The surface this binder covers is a largely nonpolar face of the target's C-terminal helix, together with part of an earlier helix and the loop after it, where several charged side chains sit. The target is an ArsR family transcriptional regulator from Myxococcales, possibly just one domain of it.

Target sequence: MAARNTQAALTARQFQAVAKALSDPRRMALLESIGSQREYSCQKLCSEAGVTKGTVSHHVRELMRAGLIEERKEGQYAFYEVRREVLAAYAAELMRRVARVG

The starting design is a 92-residue minibinder that meets this surface with its first two helices and the loop between them.

Starting sequence: DKEIKELYKHFFYVFARLARILMRDKDDEEAEAYRAILKSLFAEFKKKFRKTFPSNRKLSRLFEEFKEAFDNDRSGEELEEIYEKFDEELDQ

Backbone model:
């Protein structure tokens, strides 16, 4: 399932959800860790995050709710992948908003 | 002015992070498509930035440093270091 390199513009709701999800620096750092590889296991996130399992699970849910990551299950294991098209669309909408100021 | 500075700060923050995620692997065909998108967005940002901060010499230097690093496909770590200096300067 290849990521699409062209994405329709985010709705206002989608933009706000992404902005809220990225407002926490720990959640942004987690997103970067997931994005460092094509797929990133839940076990690796917990071991590398330096925080509790519950905290990682909360941040992952927030990222999924915003549409920034997808979960794929393989047996008992969960893997995460960043939706790069959503990030690109967010950057594009942010630039459109910057262009409108002043 | 403060609202504009916060928007530029946020754009740089997102852009540096997006570049690290989207261009992490040179042999990734999708990374090249995202690189083209990011270059286009940065060109638009450059035009707006030059109109907004024409007189801040330190910000201008940091912006040009960021642009050069990005245009020459330097590492995400280099981009992040420059963004951090930019962020500090905008915070006064």
């Amino acid at each position: 399932m290849a990521a699409r390199n062209t994405q329709a513009a985010l709705t206002a709701r989608q933009f706000q959800a992404v902005a809220k999800a990225l407002s926490d620096p720990r959640r942004m750092a987690l997103l970067e860790s997931i994005g460092s590889q094509r797929e990133y296991s839940c076990q690796k996130l917990c071991s590398e995050a330096g925080v509790t399992k519950g905290t990682v699970s909360h941040h992952v849910r927030e990222l999924m709710r915003a549409g920034l990551i997808e979960e794929r299950k393989e047996g008992q294991y969960a893997f995460y992948e960043v939706r790069r098209e959503v990030l690109a669309a967010y950057a594009a909408e942010l630039m459109r908003r910057v262009a409108r100021v002043g | 002015d403060k609202e504009i500075k916060e928007l530029y700060k946020h754009f740089f923050y997102v852009f540096a992070r997006l570049a690290r995620i989207l261009m992490r692997d040179k042999d990734d065909e999708e990374a090249e498509a995202y690189r083209a998108i990011l270059k286009s967005l940065f060109a638009e940002f450059k035009k707006k930035f030059r109109k907004t901060f024409p007189s801040n010499r330190k910000l201008s230097r940091l912006f040009e440093e960021f642009k050069e690093a990005f245009d020459n496909d330097r590492s995400g770590e280099e981009l992040e270091e420059i963004y951090e200096k930019f962020d500090e300067e905008l915070d006064q």

Every structure and binding change here is a computational prediction, not an observation. Each round mutates the incumbent, meaning the best design so far, and is compared with it.

Round 1 makes R17K, D28K and F42L, and the variant is predicted to bind about the same as the starting design. In helix 1, K17 still lies against target M28 and forms the salt bridge with target E32, so lysine can apparently stand in for arginine. Reversing the charge at binder position 28 removes a salt bridge to target R84 at no evident net cost, and position 42 is off the interface. The incumbent stays.

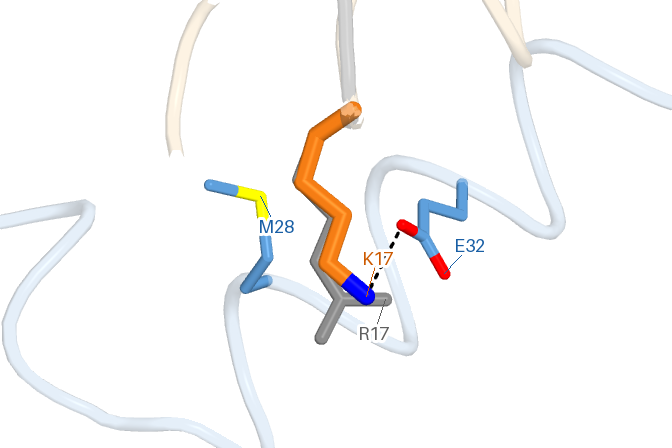
R17K beside target M28 and E32, with the old side chain gray, the new one orange and target residues blue. In every panel, a dashed line is a polar contact in that particular model; the discussion ignores those that don't recur across predictions.

Following R17K, I21V and E30K in round 2, the complex shows essentially unchanged predicted binding. Binder I21 sits among target L31, E32, V82 and L87. The shorter valine loses L31 but keeps the rest, and its backbone hydrogen-bonds to target R84. The salt bridges from binder positions 28 and 30 to R84 both disappear, which suggests they contribute little. Nothing is carried forward.

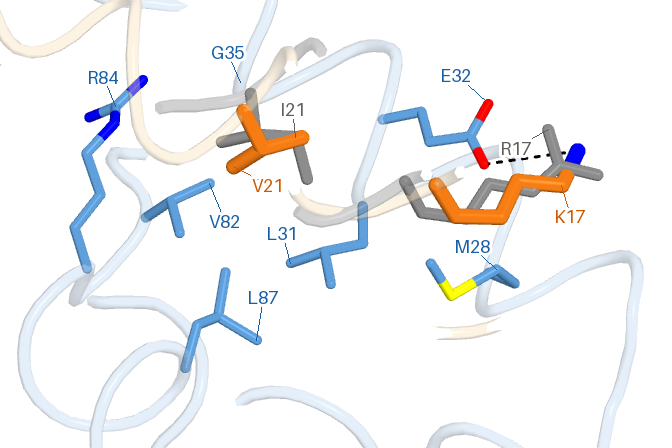
I21V and R17K with target M28, L31, E32, V82, R84 and L87.

If K26L, A33V and E44Q are made, as in round 3, the binder is expected to bind better. The contacts don't really explain why. Binder positions 26 and 33 make no lasting contact before or after, and Q44 rests on target M95 as the glutamate did. Binder K48 gains side-chain packing with target V101, while the salt bridges to target R84 are lost. This variant becomes the incumbent.

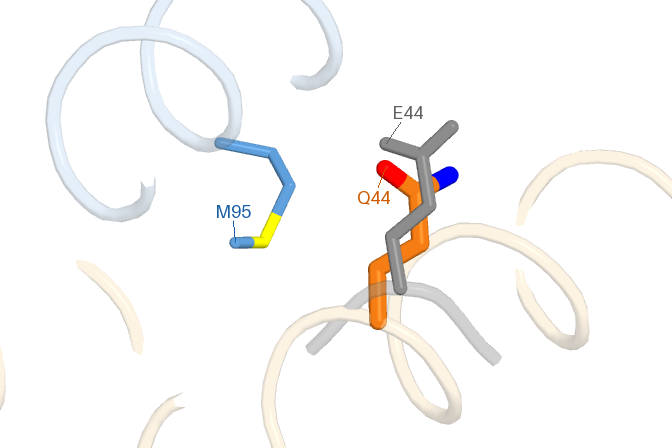
E44Q next to target M95.

The round 4 variant carries R24K, Y34N and Q44S, and it is predicted to be much the weaker binder. In the loop, K24 touches target S36 as arginine did. The visible losses are in helix 2: the Y34 ring lay against target R84 and A88, which asparagine only grazes, and S44 no longer reaches target M95. Shrinking both side chains probably leaves that helix poorly supported.

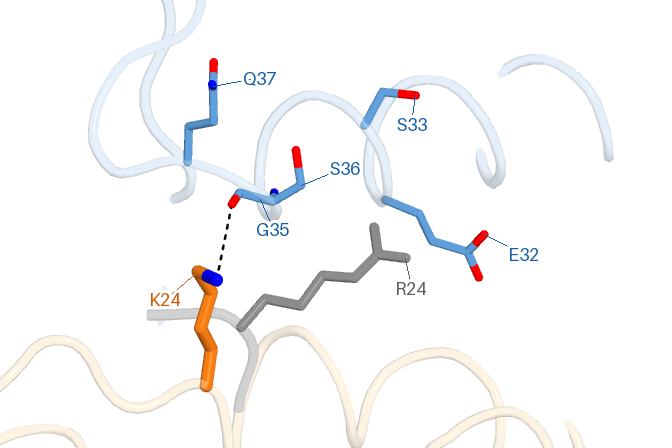
R24K near target E32, G35, S36 and Q37.

In round 5, F11N, Y13K, R24K and Q44M together weaken predicted binding. Binder F11 covers target L94, M95 and V98, whereas asparagine loses M95 and puts a polar amide on a greasy surface, a plausible source of the penalty. K13 gives up only a marginal contact, K24 adds a backbone hydrogen bond to target R84, and M44 just brushes M95. Binder H10 also loses its hydrogen bond to target Y90.

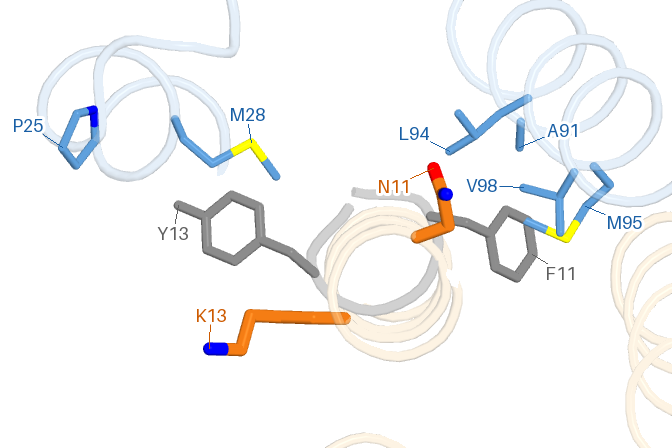
F11N and Y13K with target P25, M28, L94, M95 and V98.

When you put I21L, E30V and Y34F into the binder in round 6, predicted affinity falls sharply. The complex can't be modelled reliably, so there are no new contacts to read. Binder E30 was not engaging the target. Leucine branches farther from the backbone than isoleucine and may fit poorly between target L31, V82 and L87, while F34 lacks the tyrosine hydroxyl near target R84. Either could matter.

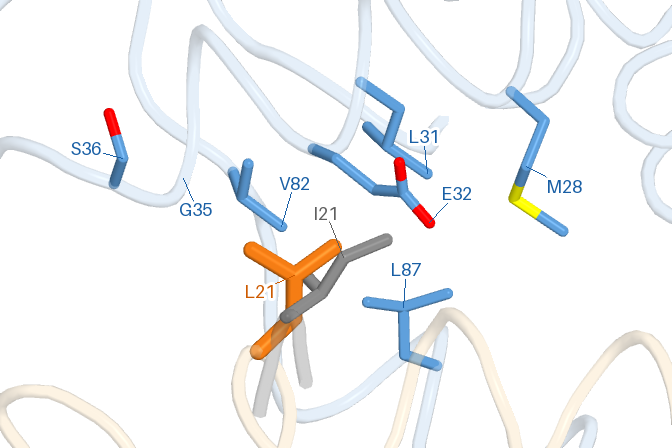
I21L among target L31, E32, V82 and L87.

Round 7 sets H10Q and K48A against the incumbent, and the variant is predicted to bind more weakly. Binder H10 hydrogen-bonded to target Y90 and leaned on L94; glutamine keeps only a glancing contact with L94. Binder K48 ran along target V98, A99 and V101 and hydrogen-bonded to the V101 backbone. Alanine has neither the reach nor the amine for that, so both mutations give something up.

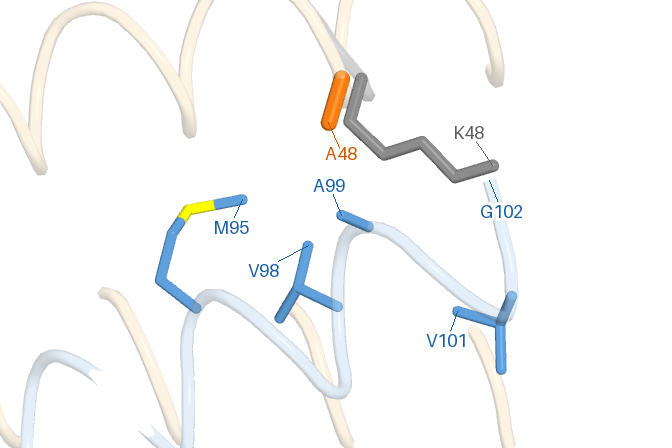
K48A beside target M95, V98, A99 and V101.

After I4A, R17K and L41N in round 8, the complex shows severely impaired predicted binding. K17 keeps its salt bridge and was tolerated earlier, which points toward the other two. A4 loses target V101. Binder L41 covered target A91, A92 and M95, and asparagine retains only M95. Target alanines offer an amide no side-chain partner, so a polar residue is probably costly here.

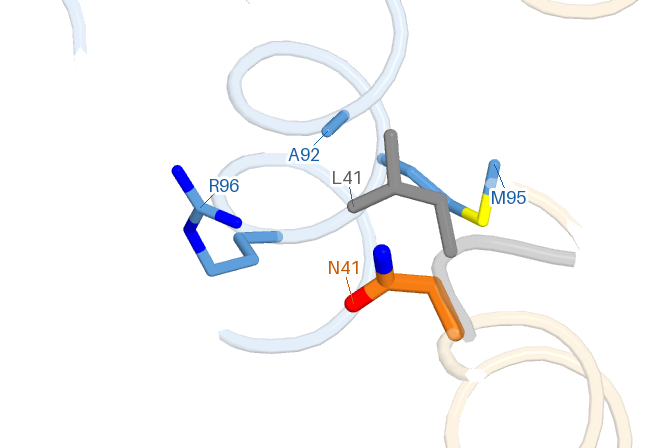
L41N with target A92, M95 and R96, the old binder laid onto the new pose.

With L22R and Y34A, in round 9, the binder is expected to bind far worse. No dependable docked structure emerges. Both original side chains lay against target R84, and Y34 also covered target A88. The mutations would bring a positive charge up to that arginine and remove the ring beside it, both plausibly unfavorable.

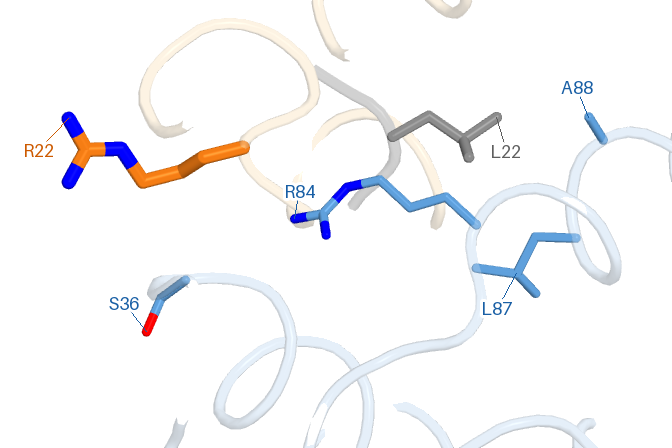
L22R near target R84, L87 and A88, the variant laid onto the earlier design's pose.

Built with F11V, R17E, I21A and F45S, the round 10 variant is by far the weaker binder in the prediction. Its placement is uncertain, but the old contacts show what is at stake. Binder F11 and F45 both covered target M95 and V98, and I21 filled the space by target L31 and L87; all three shrink. E17 would also face target E32 with a like charge.

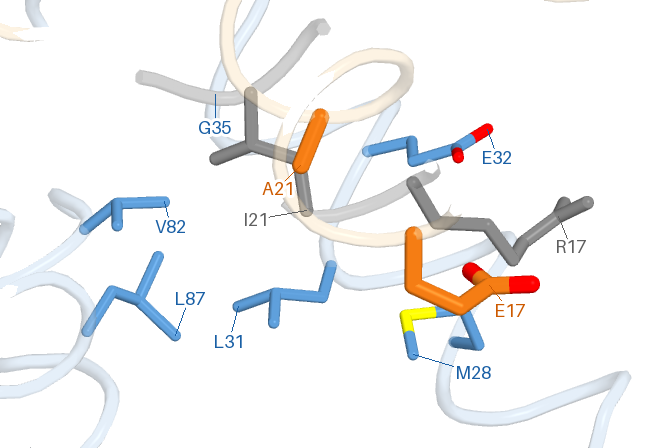
I21A and R17E with target M28, L31, E32 and L87, the variant laid onto the earlier design's pose.

Round 11's F11W, R17W, Q44M and K48L greatly weaken modelled binding. Again the binding geometry is unresolved. W17 cannot form the salt bridge to target E32, L48 cannot hydrogen-bond to the target V101 backbone with its side chain, and W11 may crowd target L94 and M95. Extra hydrophobic bulk doesn't appear to replace specific interactions.

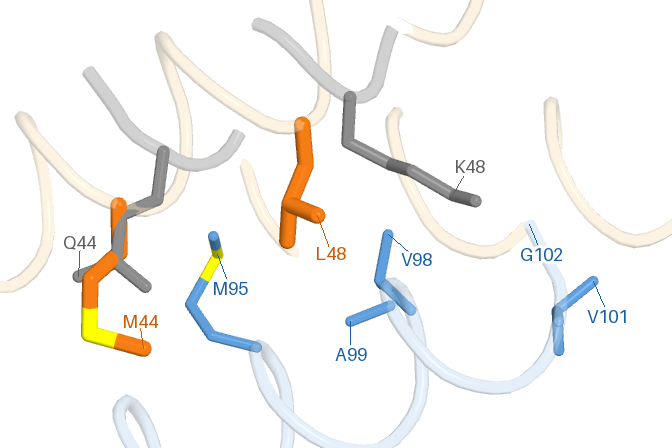
K48L and Q44M beside target M95, V98, A99 and V101.

Put in R17P, L22H, Y34M and F45W for round 12, and predicted affinity drops steeply. With no trustworthy complex, the reasons are guesses. Proline removes the charge facing target E32 and is likely to disrupt helix 1. H22 and M34 change the side chains flanking target R84, and W45 must fit a larger ring against target M95 and V98.

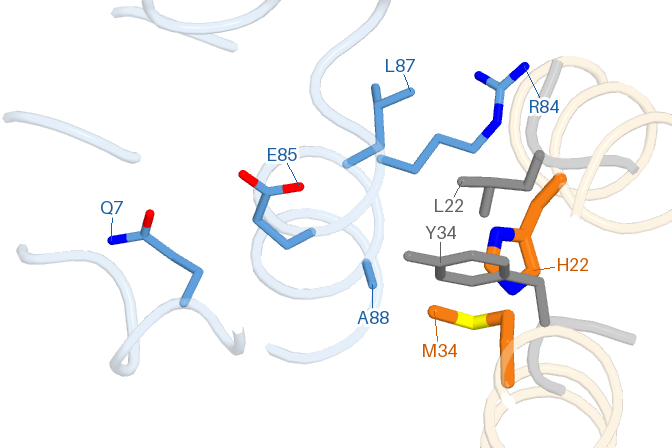
Y34M and L22H with target R84, E85, L87 and A88.

Round 13 compares L38M and L41I with the incumbent, and the variant is predicted to bind tighter. Binder L38 had no sustained contact, but the longer, flexible methionine reaches target A91. I41 keeps leucine's contacts with target A91, A92 and M95. Binder D28 also forms salt bridges with target R38 and R84, while H10 loses its hydrogen bond. Better coverage of the alanine patch may help, though neither mutation is tested alone. This is the new incumbent.

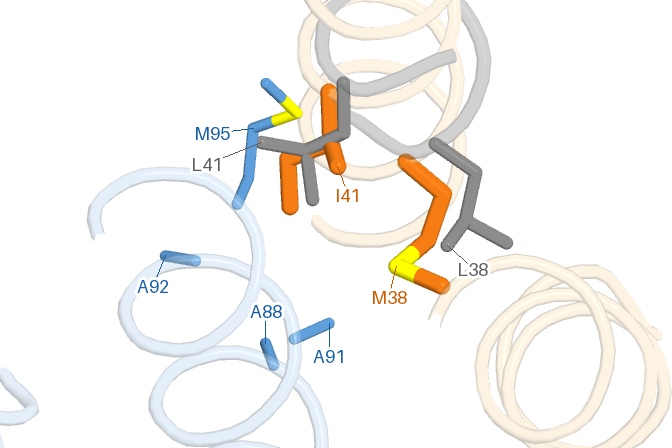
L41I and L38M against target A88, A91, A92 and M95.

Following R24S, D25G, E64D and K67V in round 14, the complex shows improved predicted binding. Binder R24 had hydrogen-bonded to the backbone of target G35 and S36. Now the S24 backbone bonds to target R84, and G25 makes a backbone-to-backbone hydrogen bond with target R38, where aspartate made no contact. Glycine's flexibility may let the loop settle closer.

Binder F15 also picks up target A91, L94 and M95, although F11 loses M95. Positions 64 and 67 are in helix 3, off the interface. All four mutations carry forward into the new incumbent.

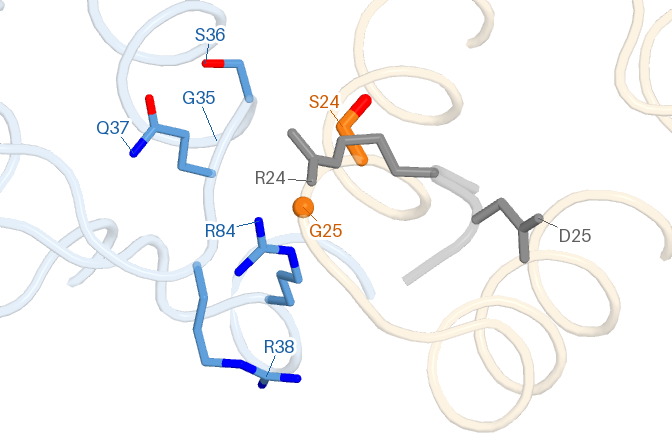
R24S and D25G with target G35, S36, R38 and R84.

If you make R17M, L18W, I37L and F45I in round 15, the binder should bind much worse, according to the prediction. The model gives no credible arrangement of the complex. M17 cannot pair with the charge of target E32, and tryptophan may be too large where L18 fitted against target L87, Y90 and A91. I45 removes the ring over target M95 and V98, while I37 had only skimmed target A88.

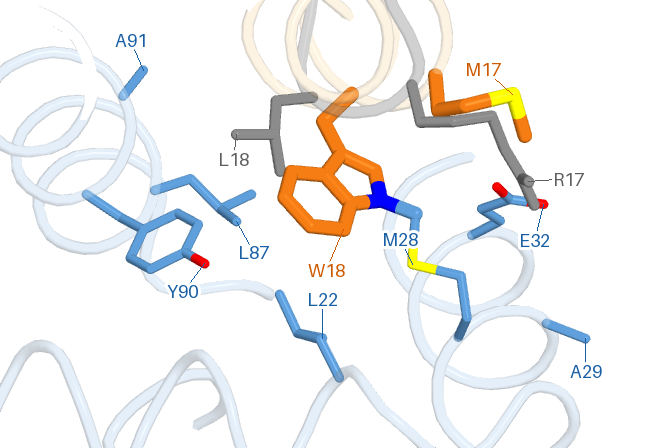
L18W and R17M with target M28, E32, L87, Y90 and A91.

The round 16 variant has L22E and I37A and is predicted to be a far weaker binder. Binder L22 had been nestled against target R84, L87 and A88. Glutamate stays by R84 and hydrogen-bonds to the A88 backbone, but it loses L87 and forms no salt bridge. A37 loses its faint contact, and the whole binder shifts. This spot seems to suit an uncharged side chain despite the nearby arginine.

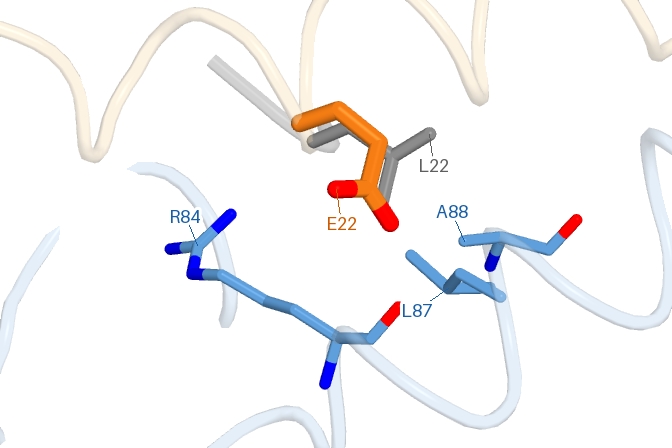
L22E beside target R84, L87 and A88.

In round 17, I21S and E30N weaken predicted binding dramatically. The variant cannot be placed on the target with confidence. Serine is small and polar, a poor match for target L31, V82 and L87, and N30 cannot keep the salt bridge that binder E30 now makes with target R38. Lost nonpolar packing is a likely cause, but the two effects aren't separated.

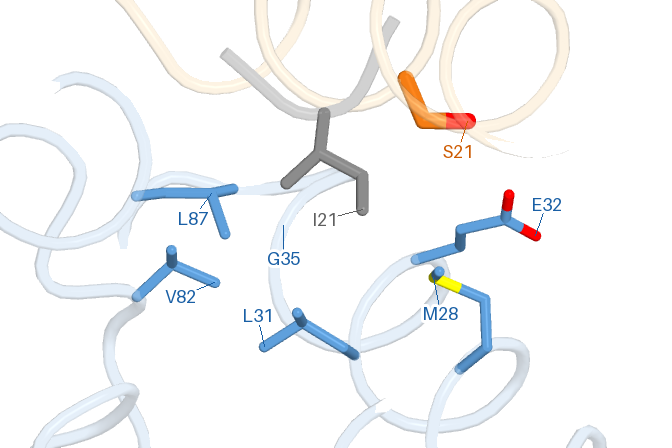
I21S among target L31, E32, V82 and L87, the variant laid onto the earlier design's pose.

When L18M, I21L, I41F and Q44M go into the binder in round 18, computed affinity falls a long way. M18 loses target Y90, and L21 keeps target L31 and E32 but loses V82 and L87. F41 trades target M95 for A92, while M44 and F15 also pull away from M95. All the new side chains are hydrophobic, so shape is the likelier problem.

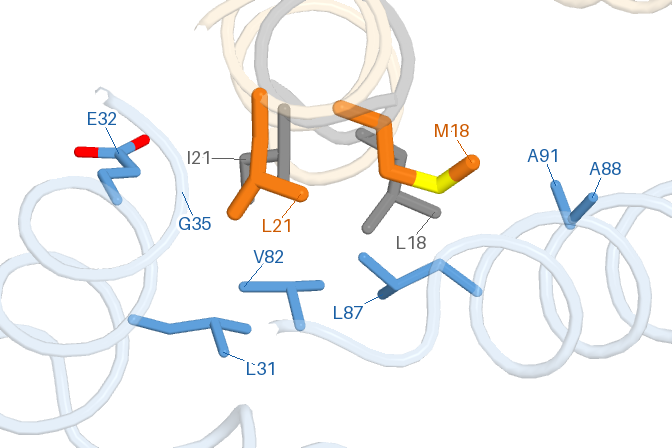
I21L and L18M with target L31, E32, V82, L87 and A91.

Round 19 puts F11L, I21V, L22T and L26V up against the incumbent, and the two are predicted to bind about equally. L11 keeps target L94 and V98 but loses V101, V21 keeps target E32 and L87, and T22 holds on to L87. V26 touches target R38 as well as R84. These smaller, uncharged side chains seem to preserve enough of the packing, and the incumbent stays.

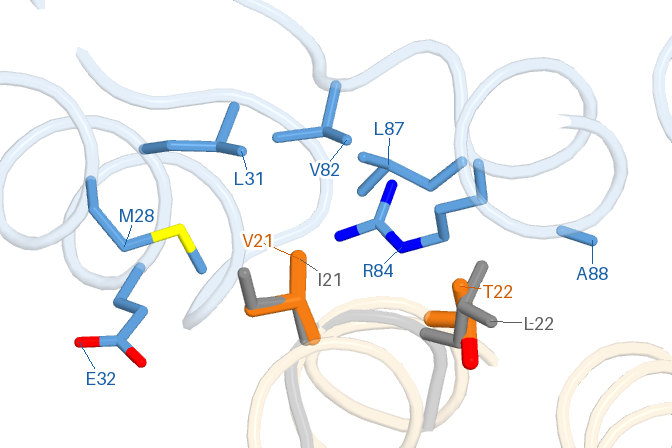
I21V and L22T with target L31, E32, V82, R84, L87 and A88.

The best design overall is the round 14 variant, which adds R24S, D25G, K26L, A33V, L38M, L41I, E44Q, E64D and K67V to the start. It is predicted to bind far better than the starting design, with a confidently modelled interface.

Final sequence: DKEIKELYKHFFYVFARLARILMSGLDDEEAEVYRAIMKSIFAQFKKKFRKTFPSNRKLSRLFDEFVEAFDNDRSGEELEEIYEKFDEELDQ

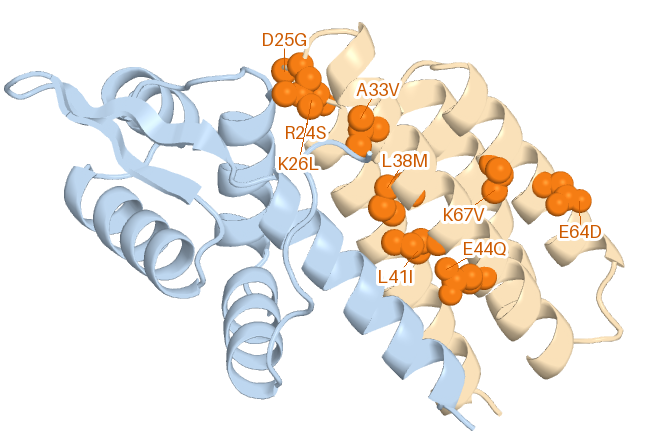
The final complex, with the target pale blue, the binder pale orange and side chains that differ from the start as orange spheres.

So what does this target want? Since mutations always came in groups, single-position preferences are inferences. The predictions favor well-fitted nonpolar coverage of target L87 through V98, supplied by binder F11, F15, L18, F45 and leucine or isoleucine at 41. Leucine is tolerated at 11, and methionine at 38 accompanied a gain. Binder position 21 seems to need a beta-branched hydrophobe, isoleucine or valine, and 22 takes leucine or threonine. Every variant that replaced Y34 or F45 fared far worse, so both are best kept.

Around that core, the predictions favor arginine or lysine at binder position 17 for target E32, lysine at 48 for the target backbone near V101, and a small, flexible loop at 24 and 25 that offers backbone hydrogen bonds to target R84 and R38. Salt bridges to R84 look optional. They disfavor asparagine at 11 or 41, leucine or very small residues at 21, a charge at 22, and bulkier rings at 11, 18, 41 or 45.